Q: What is the target?

A: It is the bacterial motility quorum-sensing regulator.

Q: Here is its sequence: MEKRTPHYHLDEVQAIVADENSRPFTVAALRGGLSLGLTEVEMRLVVLSLSRSDFYKSMTTHADHQLWQDVYHGETQDGVAVYIKITGYVDGRPPVIQFKAK

The starting binder is a nanobody: QVQLVETGGGLVQPGGSLRLSCTASGFDDDEYDDYWVRQAPGKGLEWLSEIDYGGIIMSYADSVKGRFTISRDNAKNTLYLQMNSLQPDDTAVYFCAKDPDFDDETEDFADYWGQGTQVTVSS

Where do they meet?

A: The target's site spans a helical patch around V27, L30 and R31, strands carrying K85, T87 and V96, and loops bearing T26 and H62. Numbering is sequential along each chain and follows no antibody scheme. All structures and binding effects here are computed predictions, not experimental findings.

On the binder, framework residues L45, W47 and W113 cover the helical patch, while Y35, A97, D99 and D111 surround target V27. The CDR3 loop also reaches the strands.

Q: The starting design is the running best for the first trial. Good or bad for binding: E105F?

A: Bad, by prediction. Binder E105, in CDR3, has no stable target contact, and the variant cannot be placed reliably, so contacts do not explain the result. The acidic side chain may suit the nearby target lysines better than an aromatic ring does.

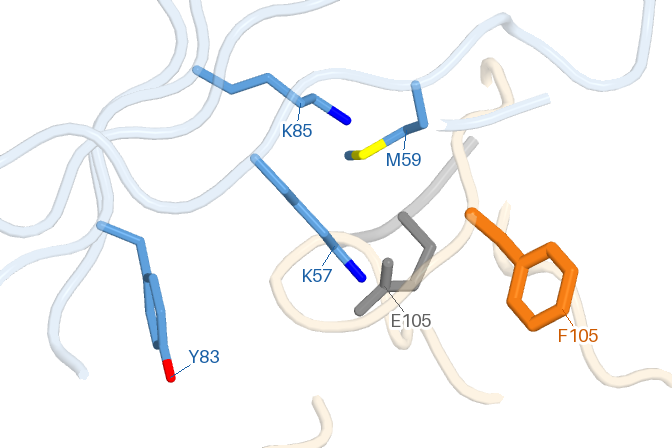
E105F beside target K57 and K85, with the old side chain gray, the new one orange and target residues blue. In every panel, a dashed line is a polar contact in that particular model; the text follows the consensus of the predictions, so the two can differ.

Q: Assume S59G and F109R are introduced. Is binding predicted to drop?

A: Yes, it is predicted to drop. Binder S59, in CDR2, only grazes target R31, whereas F109, in CDR3, rests against target L67, T87 and V96. The variant has no dependable placement. A charge may suit that largely nonpolar patch poorly, though neither replacement is tested alone.

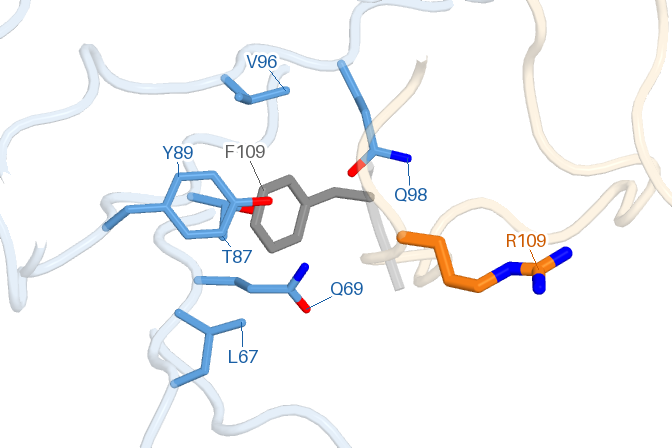
F109R with target L67, T87 and V96.

Q: Characterise the binding outcome of D99L with F109V.

A: Impaired binding is predicted. Beforehand, binder D99 touches target V27 and F109 covers the patch around target V96; afterwards, the docking is uncertain. Valine may be too small to stand in for the ring, or losing the aspartate may unsettle CDR3.

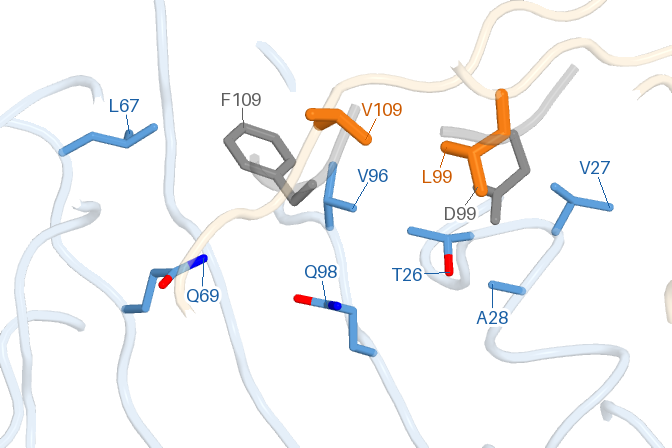
D99L and F109V with target V27, L67 and V96.

Q: Describe how a variant with A97G and F109R binds compared with the running best.

A: It is expected to bind more weakly. Glycine removes the methyl group of binder A97, which sits against target V27 at the base of CDR3, and arginine again replaces the ring facing target V96. No clear binding mode emerges, and either replacement could be responsible.

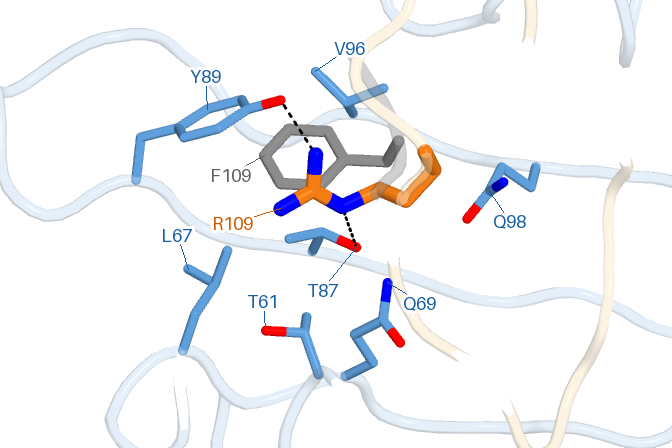
F109R with target T61, L67, T87 and V96.

Q: How does D104S with T106N compare with the running best in affinity?

A: It falls short in predicted affinity. In CDR3, D104 forms a salt bridge with target K100 and a backbone hydrogen bond to target K85, which binder T106 just brushes. The new contacts are uncertain. Losing the charge pair is a plausible cost, but this trial does not isolate it.

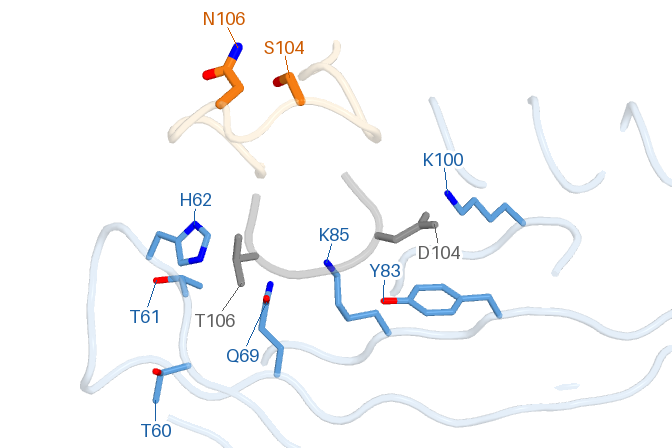
D104S and T106N laid onto the earlier design's pose, near target H62, K85 and K100.

Q: Gain, loss or no change from A97Y?

A: A predicted loss. Binder A97 is one of several residues clustered around target V27. The variant cannot be docked with confidence, but a likely reading is that tyrosine is too bulky for the space alanine occupies.

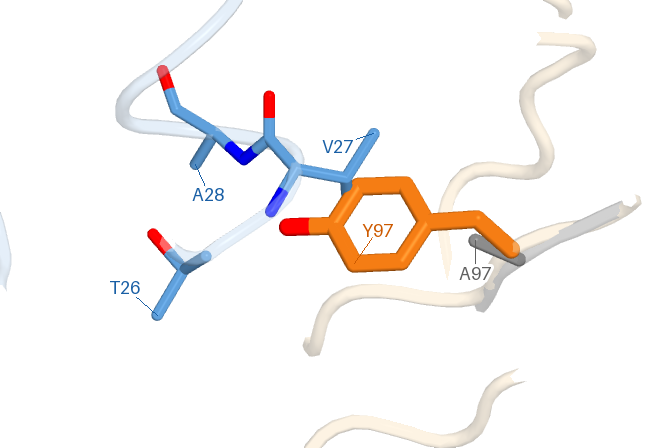
A97Y overlaid on the earlier pose, beside target T26, V27 and A28.

Q: Good or bad for binding: D104Y with E105L?

A: Bad, according to the prediction. Tyrosine cannot keep binder D104's salt bridge to target K100, while E105 has no regular contact to lose. The variant's position is unresolved. Two uncharged, largely hydrophobic side chains may be a poor match for this lysine-rich surface.

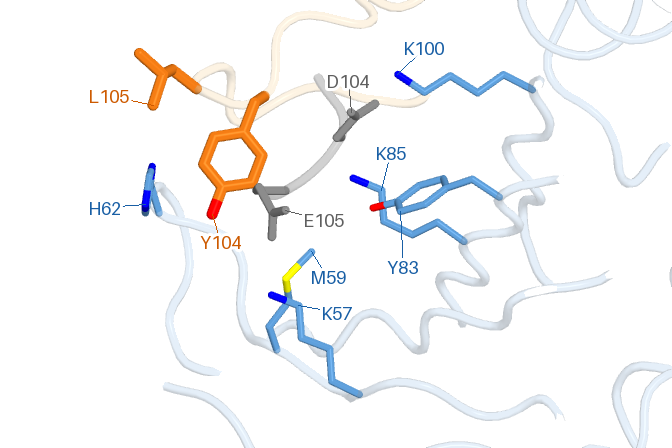
D104Y and E105L overlaid on the earlier pose, near target K57, K85 and K100.

Q: Assume E105A is introduced. Is binding predicted to drop?

A: Yes, a drop is predicted. With no persistent contact for binder E105 and no reliable placement for the variant, contacts offer no explanation. Since small alanine and large phenylalanine both do worse, the missing charge seems a likelier cause than size.

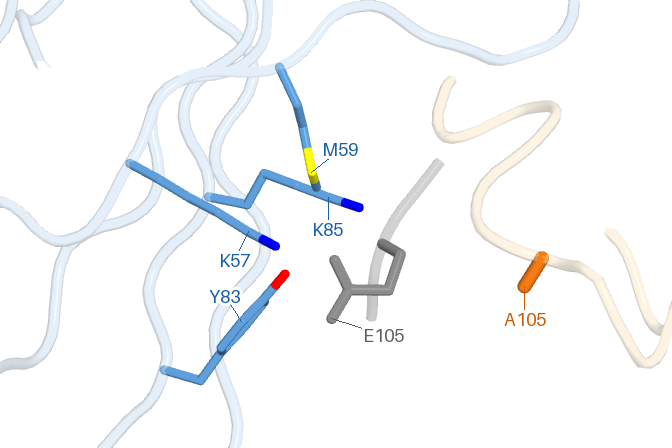
E105A overlaid on the earlier pose, near target K57, M59 and K85.

Q: Characterise the binding outcome of T106N with D108A.

A: Improved binding is predicted, and both replacements enter the running best. Where binder T106 only brushes target K85, N106 lies against target H62 and hydrogen bonds with it, including backbone to backbone. Binder D108 skims target T61 and A63, whereas A108 settles against target T87. Binder E105 also gains a backbone hydrogen bond to target K85, while D104 loses its salt bridge to target K100.

An amide plausibly suits the polar histidine, and a small methyl group the threonine. Neither replacement earns the credit alone, and T106N also appears in the unfavorable pairing with D104S.

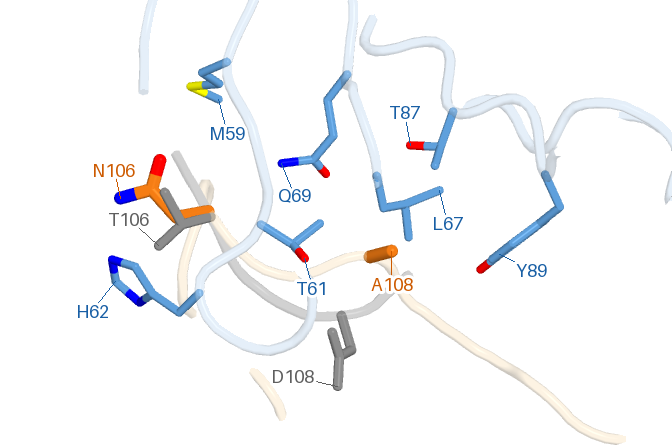
T106N and D108A with target T61, H62 and T87.

Q: Describe how adding Y35F and D111K affects binding compared with this running best.

A: The variant is predicted to bind far more weakly. Binder Y35, in CDR1, leans on target V27, while D111, in CDR3, touches target T26 and hydrogen bonds to the V27 backbone. No trustworthy arrangement emerges afterwards. Lysine cannot accept a hydrogen bond as aspartate does, which may matter, but so may the lost tyrosine hydroxyl.

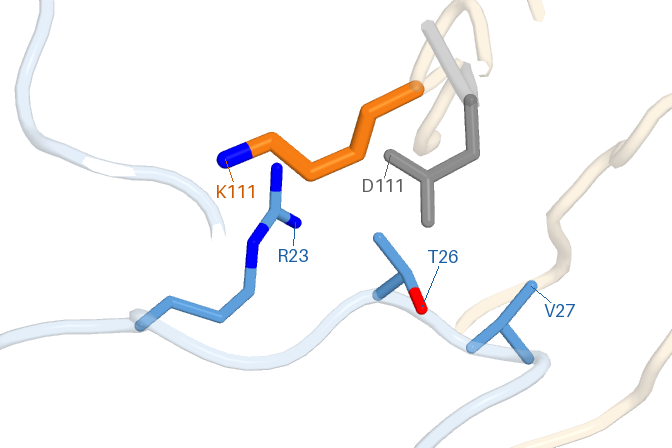
D111K overlaid on the earlier pose, beside target R23, T26 and V27.

Q: How does E107R compare with the running best in affinity?

A: Its predicted affinity is lower. Binder E107, in CDR3, rests against target H62 and hydrogen bonds to it. Arginine's contacts cannot be assigned, but its greater length and opposite charge may disturb that arrangement.

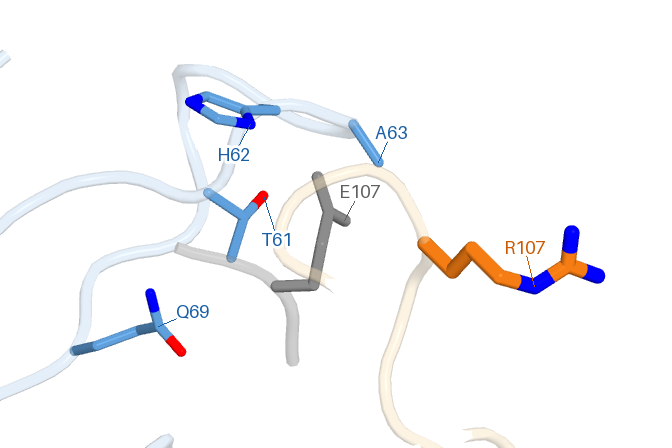
E107R overlaid on the earlier pose, near target H62 and Q69.

Q: Gain, loss or no change from E107D?

A: A computed loss. The glutamate's contacts with target H62 give way to faint ones with target Q69 and Q98, and binder N106 loses its backbone pairing with H62. The charge is unchanged, so the shorter reach probably matters.

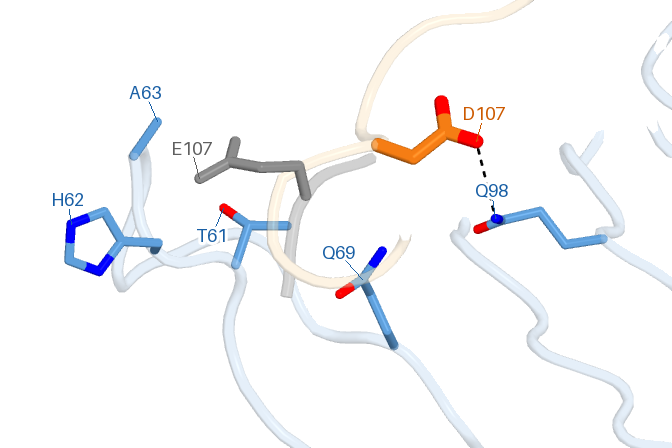
E107D with target H62, Q69 and Q98.

Q: Good or bad for binding: F109P?

A: Good, with a large predicted gain, so it joins T106N and D108A in the running best. In the design carrying those two, binder F109 only grazes target Y89 and Q98. P109 instead nestles against target T26, T87, V96 and Q98. Binder E107 gains a backbone hydrogen bond to target Q69, although its packing against target H62 goes, as does one hydrogen bond from binder N106 to that histidine.

Proline's compact ring restricts the backbone, and may hold CDR3 in a shape that fits the strands.

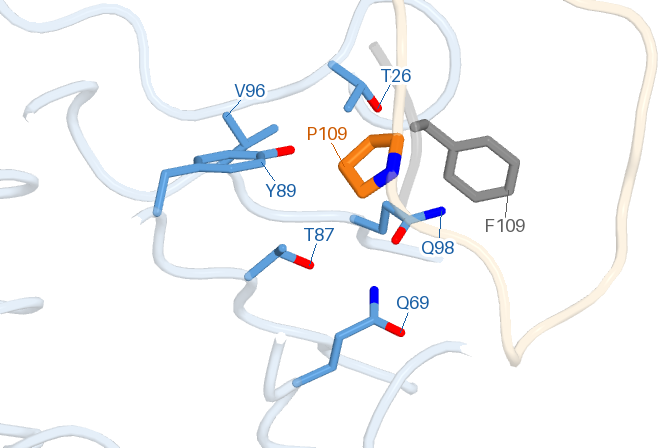
F109P with target T26, T87, V96 and Q98.

Q: Assume E107D and D111Q are added. Is binding predicted to drop?

A: Yes, it is predicted to fall. Binder E107 makes backbone hydrogen bonds to target Q69 and K85, whereas D107 merely skims target T61, H62 and Q69. Binder Q111 keeps the contact with target T26 and the bond to the V27 backbone, but no longer packs against V27.

Elsewhere, binder V37 gains packing with target V27 and binder E50 with target R31, while binder A97 leaves V27 and W113 leaves target L30. This suggests a shifted interface, to which either replacement could contribute.

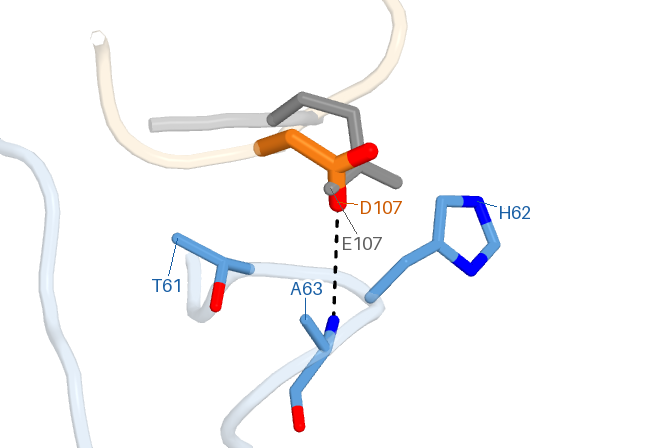
E107D with target T61, H62 and A63.

Q: Characterise the binding outcome of I56G.

A: Predicted binding is essentially unchanged, and the replacement is not carried forward. Neither isoleucine nor glycine at this CDR2 position makes a lasting target contact, which probably explains the tolerance.

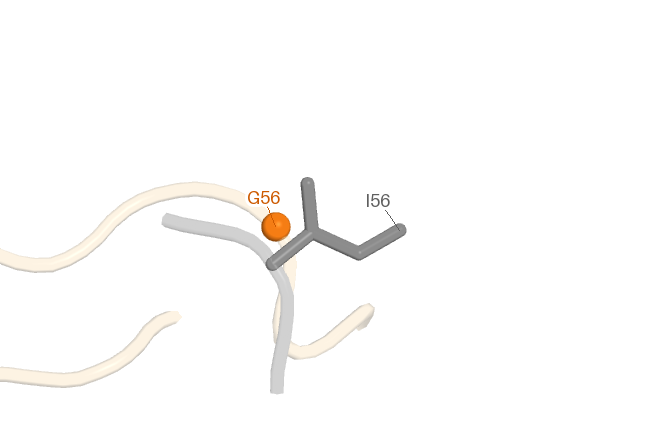
I56G, with no target residue close enough to draw.

Q: Describe how the E107V variant binds compared with the running best.

A: It is expected to bind far more weakly. The backbone hydrogen bonds to target Q69 and K85 disappear, valine scarcely reaches target T61, and binder W113 loses contact with target L30. Valine branches close to the backbone and may disfavor the loop shape those bonds need.

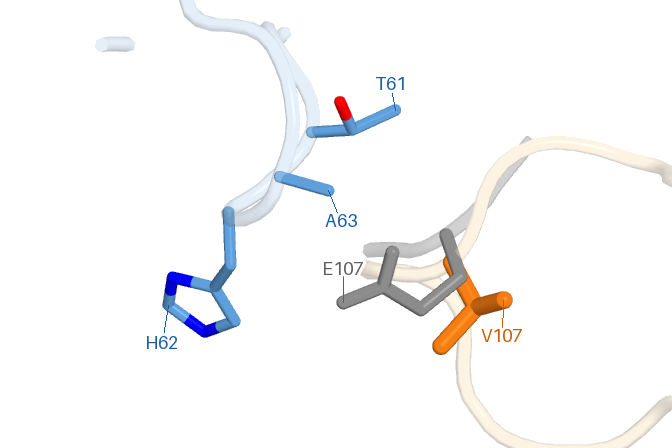
E107V with target T61, H62 and A63.

Q: How does E107Y compare with the running best in affinity?

A: It falls short in the predictions. Tyrosine lies against target A63, but the backbone bonds to target Q69 and K85 are gone, as is binder E105's bond to K85. Binder E50 gains packing with target R31. The added packing apparently does not repay the lost hydrogen bonds.

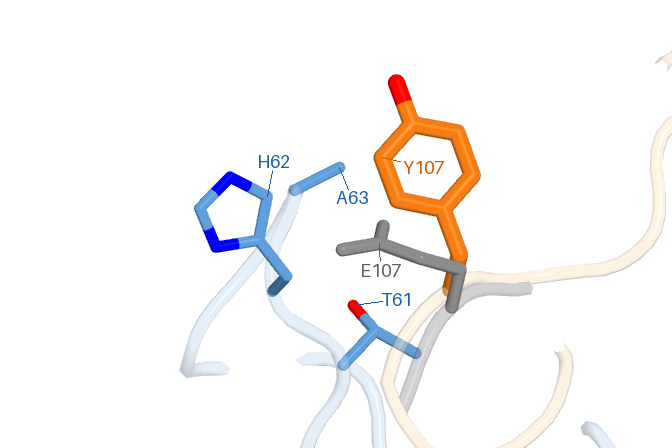
E107Y with target T61, H62 and A63.

Q: Which design is best overall?

A: The one carrying T106N, D108A and F109P, which is predicted to bind far better than the start and has a confidently modelled interface. Its sequence is: QVQLVETGGGLVQPGGSLRLSCTASGFDDDEYDDYWVRQAPGKGLEWLSEIDYGGIIMSYADSVKGRFTISRDNAKNTLYLQMNSLQPDDTAVYFCAKDPDFDDENEAPADYWGQGTQVTVSS

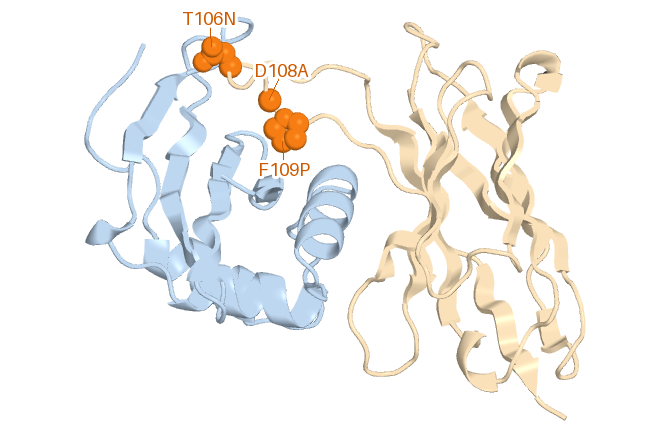
The whole final complex, with the target pale blue, the binder pale orange and side chains that differ from the start as orange spheres.

Q: What does this target want from a binder?

A: At the helical patch, the predictions favor a design with hydrophobic cover from binder L45, W47 and W113, though no trial varies these. Binder Y35, D99, a small A97 and a hydrogen-bond-accepting D111 surround target V27; of these, only position 97 is tested alone.

Along the strands and the neighboring loop, they favor a closely fitted CDR3. In the final model, binder E105 forms a salt bridge with target K57, N106 pairs with target H62, and the E107 backbone bonds to target Q69 and K85. Small A108 accompanies them, and P109, the clearest single gain, fits against target T87 and V96.

The predictions argue against bulk at binder position 97, removing the charge at 105, and replacing the glutamate at 107, even with aspartate. Positive charge at 109 or 111 also looks unfavorable, although that evidence comes only from paired replacements.